# Tuning an Antibody Fv Against an Acidic Surface

One aspartate gives this site its character. It lies in a loop near the start of the target, with further acidic residues nearby in sequence, so the surface offers a binder concentrated negative charge. The target is a putative pterin-4-alpha-carbinolamine dehydratase from Roseobacteraceae, and the binder is an antibody Fv, with a heavy chain (HC) and a light chain (LC). Everything below, structures and outcomes alike, is computed; no assay has tested it.

Target sequence: MTESHSQSDLLDHKDLLAHMPKGWTLSETKDEMSKTFEFANFASAFGWMTHVALVSEKMNHHPQMLYTYRIVEATLTTHDAGGLTQKDIKLAHTMNEAAGHA

Starting binder sequence: VH: EVQLVQSGAEVKKPGASVKVSCKASGFDLTRRRIHWVRQRPGQGLEWIGWILQKKGEMMFDPKFQGKARITVDASISTAYLELSRLRSDDTAVYYCSRNNLDYWGQGTLVTVSS VL: AVVMTQTPLSLPVTLGQPASISCKSSQSLLQSDNMINLNWFQQRPGQSPKRLIYLVDYRSSGVPDRFSGSGSGTDFTLKISRVEAEDLGVYYCWQMLDGLATFGQGTKLEIK

Backbone model:
């Protein structure tokens, strides 16, 4: 897919703090945010990752995920903006909701 | 902290040009989309265009193509709107704003009269 | 170009009662990334516009929770659960799609 213009704007630190979903933490450089998700078992973690992958593809916005058994470390950023945008916030909310984390 | 401060009111004759400035503080204006919007007396808001300096991108509403120019002087953190071939119906308050219009300048009245 | 049509253009209200403003787009605002860049603005007399809602339903910092946005596709709504005197003014919807933006005509909220 080819995009002619940037679709999302770079967020302020204030906006990030006001809208950052529960359990996500901002990197020291403030250009990434991350959260560790822990599941009851392998199947739950893999099912959750599969759901996130489908949403990510629909959004054309993909997280970094480090998967170990039932623990997934997720990291979000918008590379073409050089930091965090509303795409990151939206995907983080979706990841929380799919895990039952509100 | 985030501020957009615009230049003062202008009075111009038809056919002239005007250049309105918008000085940004509290953020790097080259990394965020800067928009220009006008409001004619007693009327609604009209989007003019935007610039994203770092990516070298800009867009204009078709009715302002060739009439409006948006530029940035990064050394003084200032964006400009230049309007050419002014007509009386270009009389309006002109606003600058950033990103998806989250912060706004105070507006600059441009009056075009003979 | 996307045309944004607001209804009503004038909305008389009784203080303390709910108000609802509709905005319709001439085409779907759904972007390829499944996001919708649709905002609502309030302009009080003599002031610059102020963003109330962005991305359909996100409330801007400092905006009271009596304001909410909703909608999808081409139909969008701004709701005020209980109108207060300070809510009087003109409300605009705004969209950006493929880098091109447009405002609705505005809705004047006034006391009945």
């Amino acid at each position: 897919m080819t995009e002619s213009h940037s679709q999302s704007d770079l967020l302020d630190h204030k906006d990030l703090l006001a809208h950052m979903p529960k359990g996500w933490t901002l990197s020291e450089t403030k250009d990434e945010m991350s959260k560790t998700f822990e599941f009851a078992n392998f199947a739950s973690a893999f099912g959750w990752m599969t759901h996130v992958a489908l949403v990510s593809e629909k959004m054309n916005h993909h997280p970094q995920m480090l998967y170990t058994y039932r623990i997934v470390e997720a990291t979000l950023t918008t590379h073409d903006a050089g930091g965090l945008t509303q795409k990151d916030i939206k995907l983080a909310h979706t990841m929380n909701e799919a895990a039952g984390h509100a | 902290e985030v501020q957009l401060v615009q230049s003062g009111a202008e009075v111009k004759k038809p056919g002239a040009s005007v250049k309105v400035s918008c000085k940004a503080s509290g953020f790097d204006l080259t990394r965020r989309r800067i928009h220009w919007v006008r409001q004619r007396p007693g009327q609604g808001l009209e989007w003019i265009g935007w610039i994203l300096q770092k990516k070298g991108e800009m867009m204009f509403d078709p009715k302002f193509q060739g009439k409006a120019r948006i530029t940035v002087d990064a050394s003084i953190s200032t964006a400009y709107l230049e309007l050419s071939r002014l007509r009386s119906d270009d009389t309006a308050v002109y606003y600058c704003s950033r990103n998806n219009l989250d912060y706004w300048g105070q507006g600059t009245l441009v009056t075009v009269s003979s | 170009a996307v045309v944004m049509t607001q209804t009503p253009l004038s909305l008389p209200v009784t203080l303390g009662q709910p108000a609802s403003i509709s905005c319709k787009s001439s085409q779907s605002l759904l972007q390829s990334d499944n996001m919708i860049n649709l905002n609502w603005f309030q302009q009080r007399p003599g002031q610059s516009p102020k963003r109330l809602i962005y991305l359909v339903d996100y409330r801007s910092s400092g905006v009271p929770d009596r304001f909410s946005g909703s909608g999808s596709g081409t139909d969008f709504t701004l709701k005020i659960s209980r109108v207060e005197a300070e809510d009087l003014g003109v409300y605009y919807c705004w969209q950006m799609l493929d880098g091109l933006a447009t405002f609705g005509q505005g809705t004047k909220l006034e006391i009945k």

Numbering runs sequentially along each chain. The aspartate is the target's D12, with D9 and D15 close by. In the starting model, HC R32 and HC R98 form salt bridges with D12, HC R33 pairs with D9, and HC K55 pairs with D80. HC D102 is the oddity, an acid close to D12 and D15. The light chain covers a neighboring helix, where LC D33 pairs with K87 and LC Y54 reaches H19 and Q86.

Each substitution is made on the running best. A mutant predicted to be better becomes the new running best; otherwise the running best stands.

## HC R32Y

R32Y in CDR-H1 is predicted to be favorable for binding the target, and it becomes the running best. The arginine's side chain hydrogen-bonds to the backbone of L10 and L11 and forms a salt bridge with D12. The tyrosine gives these up and rests against L10. Nearby, HC Y103 gains a hydrogen bond and packing contact with D12. A plausible reason is that an aromatic ring suits the greasy L10, while HC R98 still answers D12's charge.

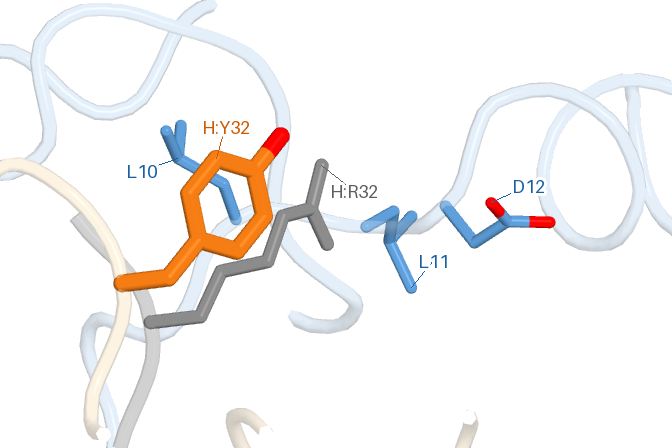
Close-up of HC R32Y, with the old side chain in gray, the new one in orange and target residues L10, L11 and D12 in blue. Here and below, any dashes link polar atoms that lie close in one sampled model; the text follows the consensus of the predictions, so the two can differ.

## LC Y58F

After Y58F in CDR-L2, the predicted affinity for the target is about the same, so the running best stays. The tyrosine lies against H19 and Q86; the phenylalanine keeps H19 but loses Q86. On the heavy chain, K55 gains a hydrogen bond to the backbone of D80, while R33 loses its packing on S6. Phenylalanine retains the aromatic ring, which may be why so little changes here.

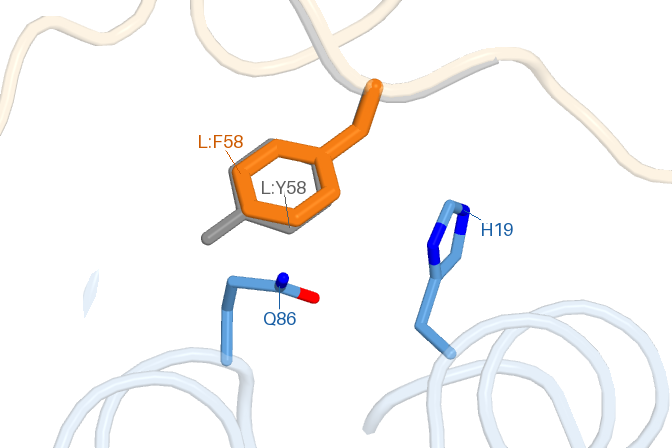
Close-up of LC Y58F beside target residues H19 and Q86.

## HC N99G

Think of N99G, in CDR-H3, as a large predicted upgrade to binding; it joins R32Y in the running best. The asparagine packs on D9 and its side chain hydrogen-bonds to the backbone of L10. Glycine has no side chain to do either, and only grazes D9. Instead, the neighboring HC N100 now packs on D9, LC N34 reaches K58, and LC Y54 contacts Q86. Glycine's small size may make room for N100, but the contacts alone do not account for so large a gain.

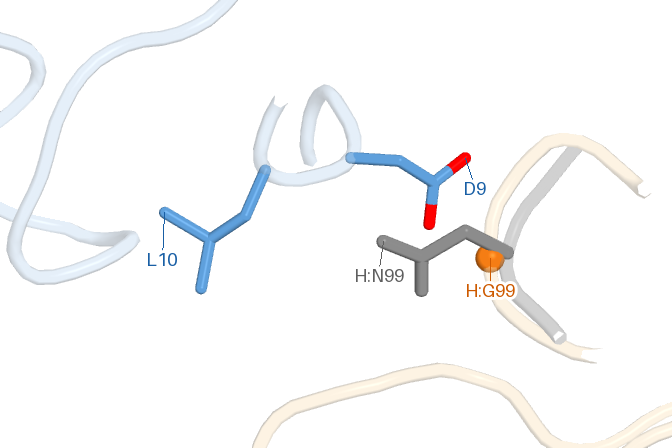
Close-up of HC N99G beside target residues D9 and L10.

## LC Y54R

With Y54R, a framework substitution, the binder is expected to bind far less tightly, and the running best is kept. The tyrosine packs against L11, D15 and Q86, a mixed group of greasy, acidic and polar neighbors. The model cannot place the arginine with any confidence. Its positive charge might seem suited to D15, but that attraction apparently does not make up for the lost aromatic ring.

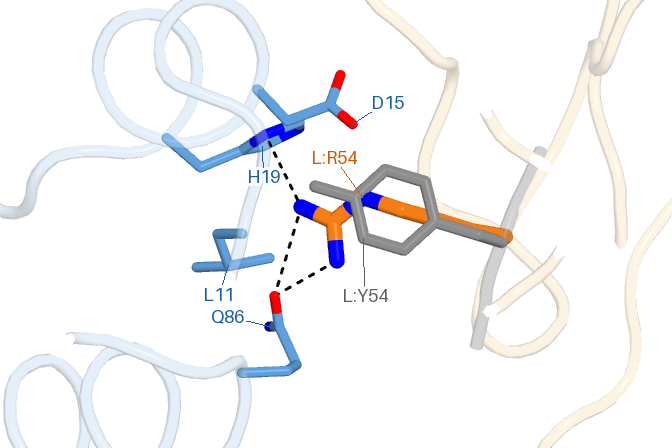
Close-up of LC Y54R, with target residues L11, D15, H19 and Q86.

## HC L52R

L52R in CDR-H2 is predicted to have no clear effect on binding the target, and the running best is unchanged. The leucine has only a slight contact with Q7. The arginine trades that for equally slight contacts with S6, S8 and D9, and forms no salt bridge with the aspartate. LC N34 also loses its packing on K58. The side chain probably matters little because it is only lightly engaged in either form.

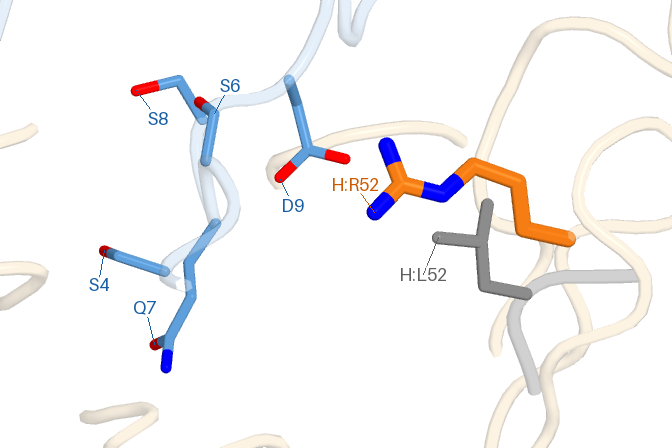
Close-up of HC L52R, with target residues S4, S6, Q7, S8 and D9.

## HC N100K

After N100K in CDR-H3, the predicted affinity for the target is lower, and the mutant is set aside. Both the asparagine and the lysine pack on D9, yet the lysine's opposite charge yields no salt bridge in the model. The losses appear on the light chain, where N34 lets go of K58 and Y54 lets go of Q86. Those lost contacts may carry the cost, though the model does not show how the lysine causes them.

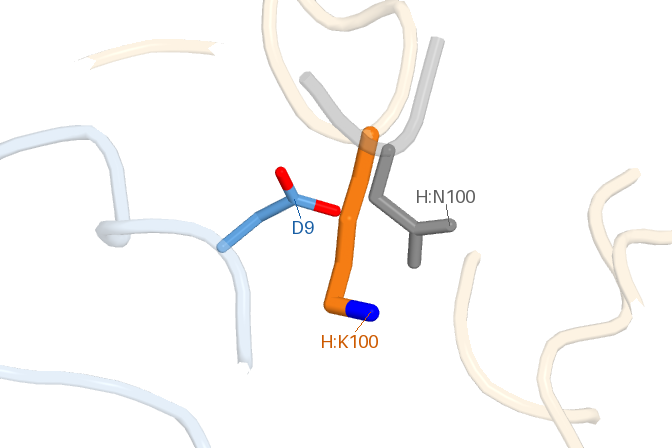
Close-up of HC N100K beside target residue D9.

## HC K55F

Think of K55F, in CDR-H2, as a predicted downgrade to binding; the running best stays as it was. The lysine forms a salt bridge with D80, a natural match of opposite charges. The phenylalanine loses that pairing and makes only marginal contact with D80. A likely reason is that a large, greasy ring gains nothing from a charged aspartate.

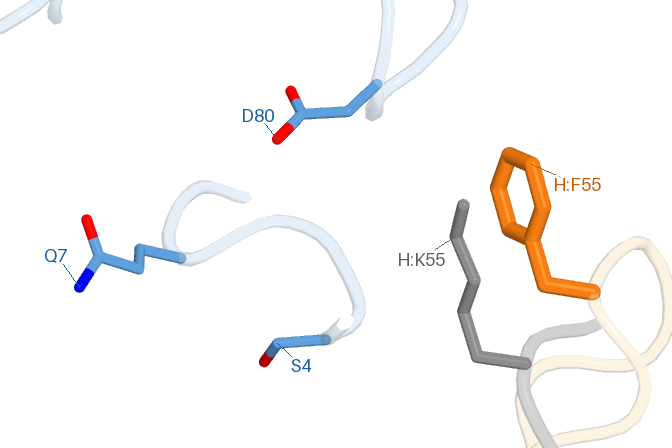
Close-up of HC K55F, with target residues S4, Q7 and D80.

## LC S60K

With S60K in CDR-L2, the binder is expected to bind far less tightly, so the substitution is not carried forward. The serine only skims D15. The lysine packs on H19 instead, without pairing with D15, and the contacts around it reshuffle: LC Y58 exchanges Q86 for H93, LC Y54 gains H19, and HC N100 exchanges its packing on D9 for a hydrogen bond. Lysine is much larger than serine, and its bulk may disturb a close fit.

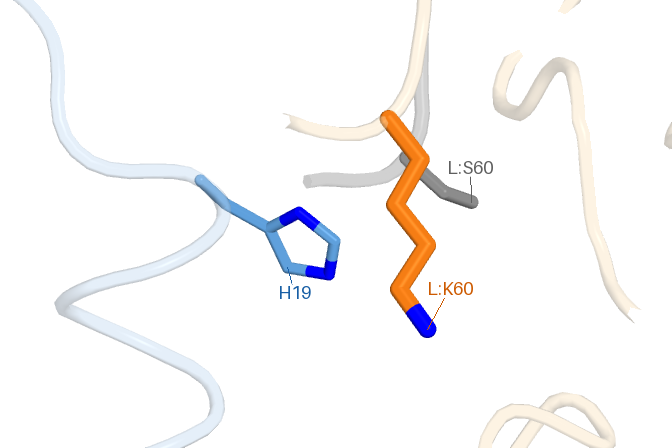
Close-up of LC S60K beside target residue H19, with the old binder laid onto the new pose.

## HC D102Q

D102Q in CDR-H3 is predicted to be strongly unfavorable for binding the target, and the running best stands. The aspartate sits near D12 and D15, where like charges should repel. The glutamine removes that clash, packs on D12 and hydrogen-bonds to D15. On paper this looks like an improvement. HC N100 does lose its packing on D9, but the contacts do not explain a drop of this size.

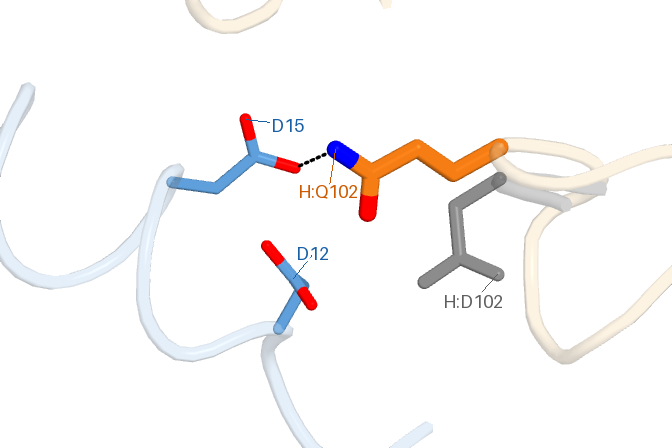
Close-up of HC D102Q beside target residues D12 and D15.

## HC K55N

After K55N, the predicted affinity for the target is about the same, and the running best remains in place. The lysine's salt bridge with D80 disappears, and the asparagine hydrogen-bonds to Q7 instead. LC N34 loses its packing on K58. A small polar side chain can evidently find a polar partner here, which may offset the lost charge pair.

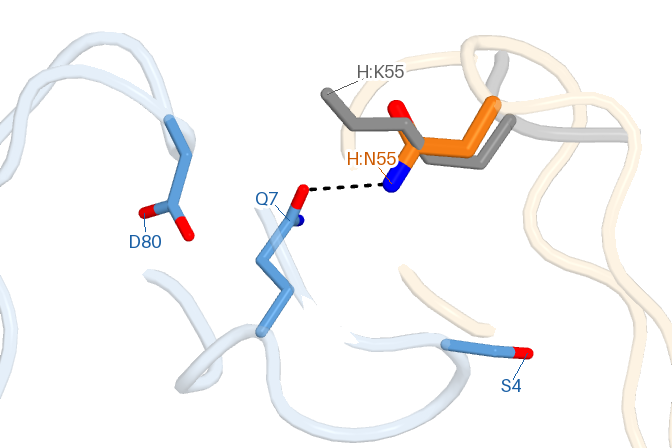
Close-up of HC K55N, with target residues S4, Q7 and D80.

## HC K55P

Think of K55P as a roughly neutral substitution in the predictions; it does not replace the running best. Proline again gives up the salt bridge with D80, and offers only a faint contact with Q7 in return. The charge pair therefore seems dispensable. By inference, the trouble with phenylalanine at this position lies more in its large, greasy ring than in the missing charge.

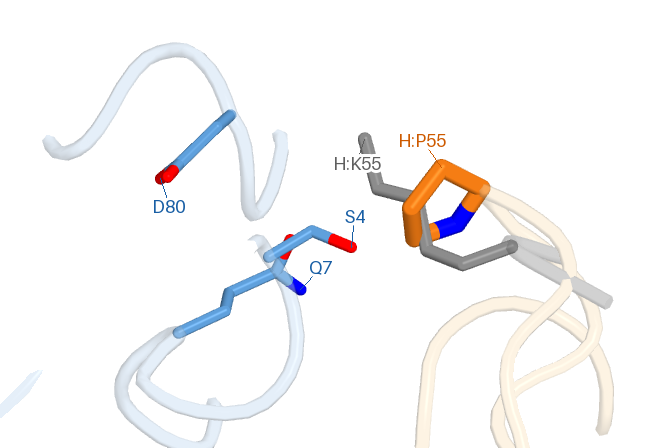
Close-up of HC K55P, with target residues S4, Q7 and D80.

## HC D102Y

With D102Y, the binder is expected to bind far less tightly, and the mutant is dropped. The tyrosine replaces the aspartate's uneasy closeness to D12 and D15 with packing on D12 and K14. Elsewhere, HC K55 loses its salt bridge with D80, HC Y103 its hydrogen bond to D12, and HC N100 its packing on D9. That last loss also accompanies D102Q, so the aspartate may help keep the neighboring contacts in order, though the model does not show how.

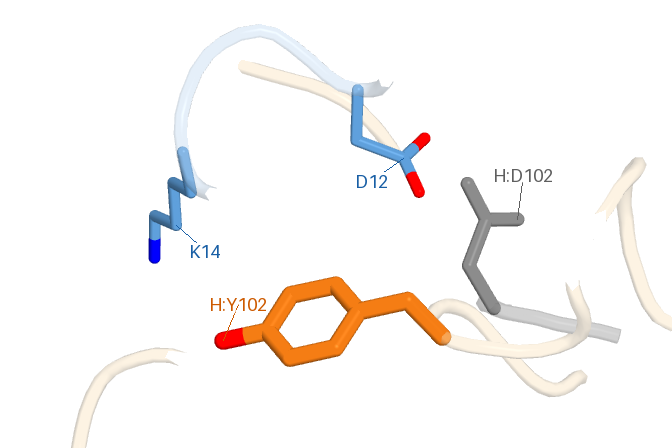
Close-up of HC D102Y beside target residues D12 and K14.

## LC Y58F on the Newer Background

Y58F, now tried alongside R32Y/N99G, is predicted to be unfavorable for binding the target, and the running best keeps its tyrosine. The phenylalanine packs on H19, I89 and H93, but the contact with Q86 is gone. LC Y54 also moves from Q86 to H19. The missing hydroxyl may matter beside the polar Q86, but the same contact was lost on the earlier background at no clear cost, so the reason remains uncertain.

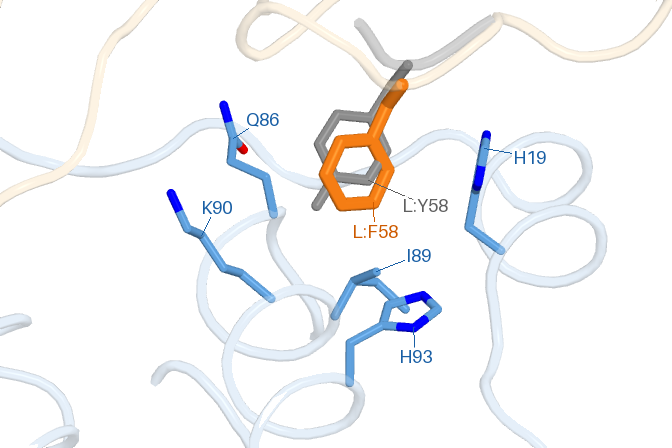
Close-up of LC Y58F on the newer background, with target residues H19, Q86, I89, K90 and H93.

## HC R33T

After R33T in CDR-H1, the predicted affinity for the target is far lower, and the running best is retained. The arginine forms a salt bridge with D9, and its side chain hydrogen-bonds to the backbone of Q7. The threonine has no reliable position in the model. It is short and uncharged, so it cannot replace the pairing with D9, which is the likely reason for the loss.

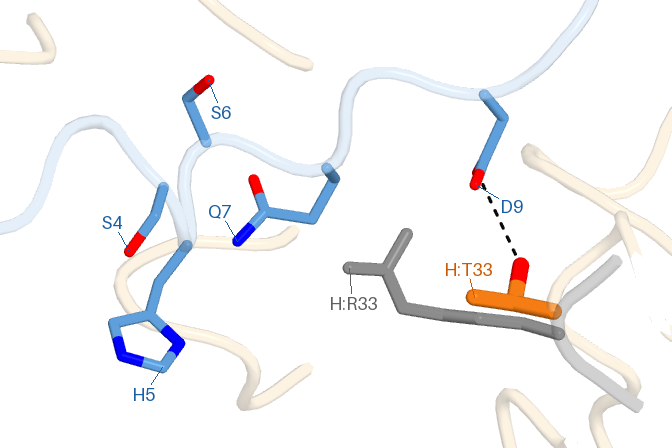
Close-up of HC R33T, with target residues S4, H5, S6, Q7 and D9.

## HC R31K

Think of R31K, in CDR-H1, as close to neutral for predicted binding; the running best is unchanged. The arginine packs on L10 and its side chain hydrogen-bonds to the backbone of G82. The lysine keeps only light contacts with Q7 and L10. It does preserve the positive charge, which may be enough beside such an acidic surface.

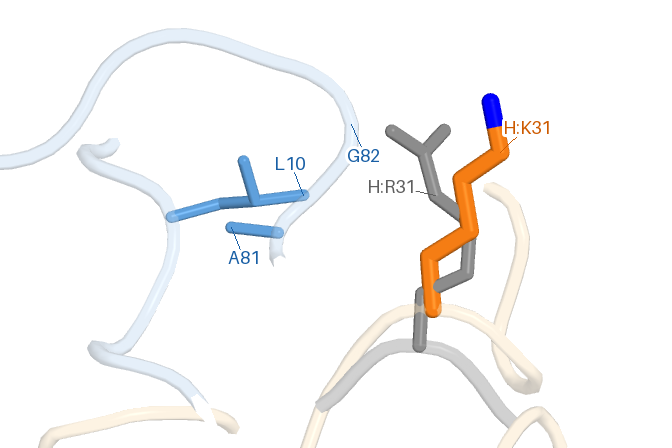
Close-up of HC R31K, with target residues L10, A81 and G82.

## LC S61Q

With S61Q in CDR-L2, the binder is expected to bind less tightly, and the running best stays. Both residues pack on K14 and make a backbone hydrogen bond to D15, so the local contacts survive. The losses lie elsewhere: HC K55 with D80, LC N34 with K58, and LC Y54 with Q86. Glutamine's greater size may disturb the fit, but the contacts do not show how.

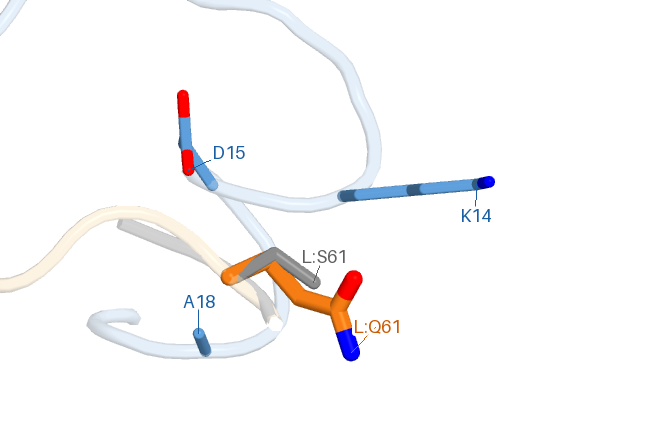
Close-up of LC S61Q, with target residues K14, D15 and A18.

## The Overall Best: HC R32Y/N99G

The best design carries two substitutions, HC R32Y and HC N99G, and is predicted to bind far better than the start. Its modelled interface is only moderately confident.

Final binder sequence: VH: EVQLVQSGAEVKKPGASVKVSCKASGFDLTRYRIHWVRQRPGQGLEWIGWILQKKGEMMFDPKFQGKARITVDASISTAYLELSRLRSDDTAVYYCSRGNLDYWGQGTLVTVSS VL: AVVMTQTPLSLPVTLGQPASISCKSSQSLLQSDNMINLNWFQQRPGQSPKRLIYLVDYRSSGVPDRFSGSGSGTDFTLKISRVEAEDLGVYYCWQMLDGLATFGQGTKLEIK

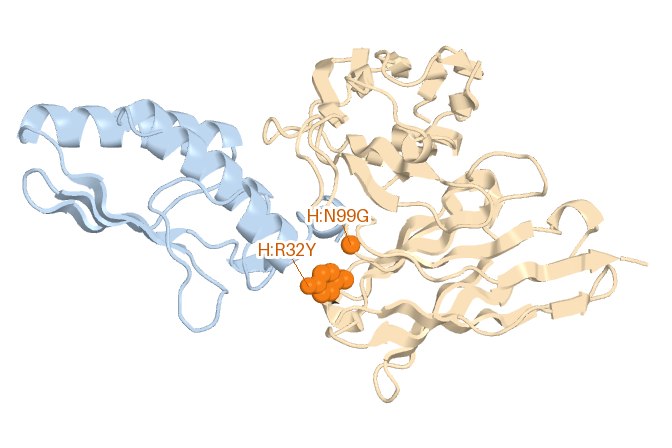
The whole final complex, with the target in pale blue, the binder in pale orange and the side chains that differ from the start as orange spheres.

## What This Target Wants from a Binder

The predictions favor meeting the acidic surface with a few well-placed positive charges rather than many. HC R33, paired with D9, is the clearest case, since threonine there costs a great deal. HC R98 keeps its salt bridge with D12, though no substitution tests it. At HC 32 an aromatic tyrosine against L10 is favored over another arginine, and at HC 99 glycine is favored over asparagine.

On the light chain, Y54 should stay aromatic, and tyrosine is the safer choice at 58, where phenylalanine is neutral on one background and worse on another. Positions 60 and 61 favor the small serine over the longer side chains tried.

HC D102 is worth keeping despite its acidic neighbors: neither glutamine nor tyrosine replaces it, for reasons the contacts leave open. HC N100 is favored over lysine. HC 31 and HC 52 tolerate the changes tried, and HC 55 accepts asparagine or proline but not phenylalanine. The predictions thus advise against adding positive charge simply because the surface is acidic, and against judging a substitution by its own contacts alone.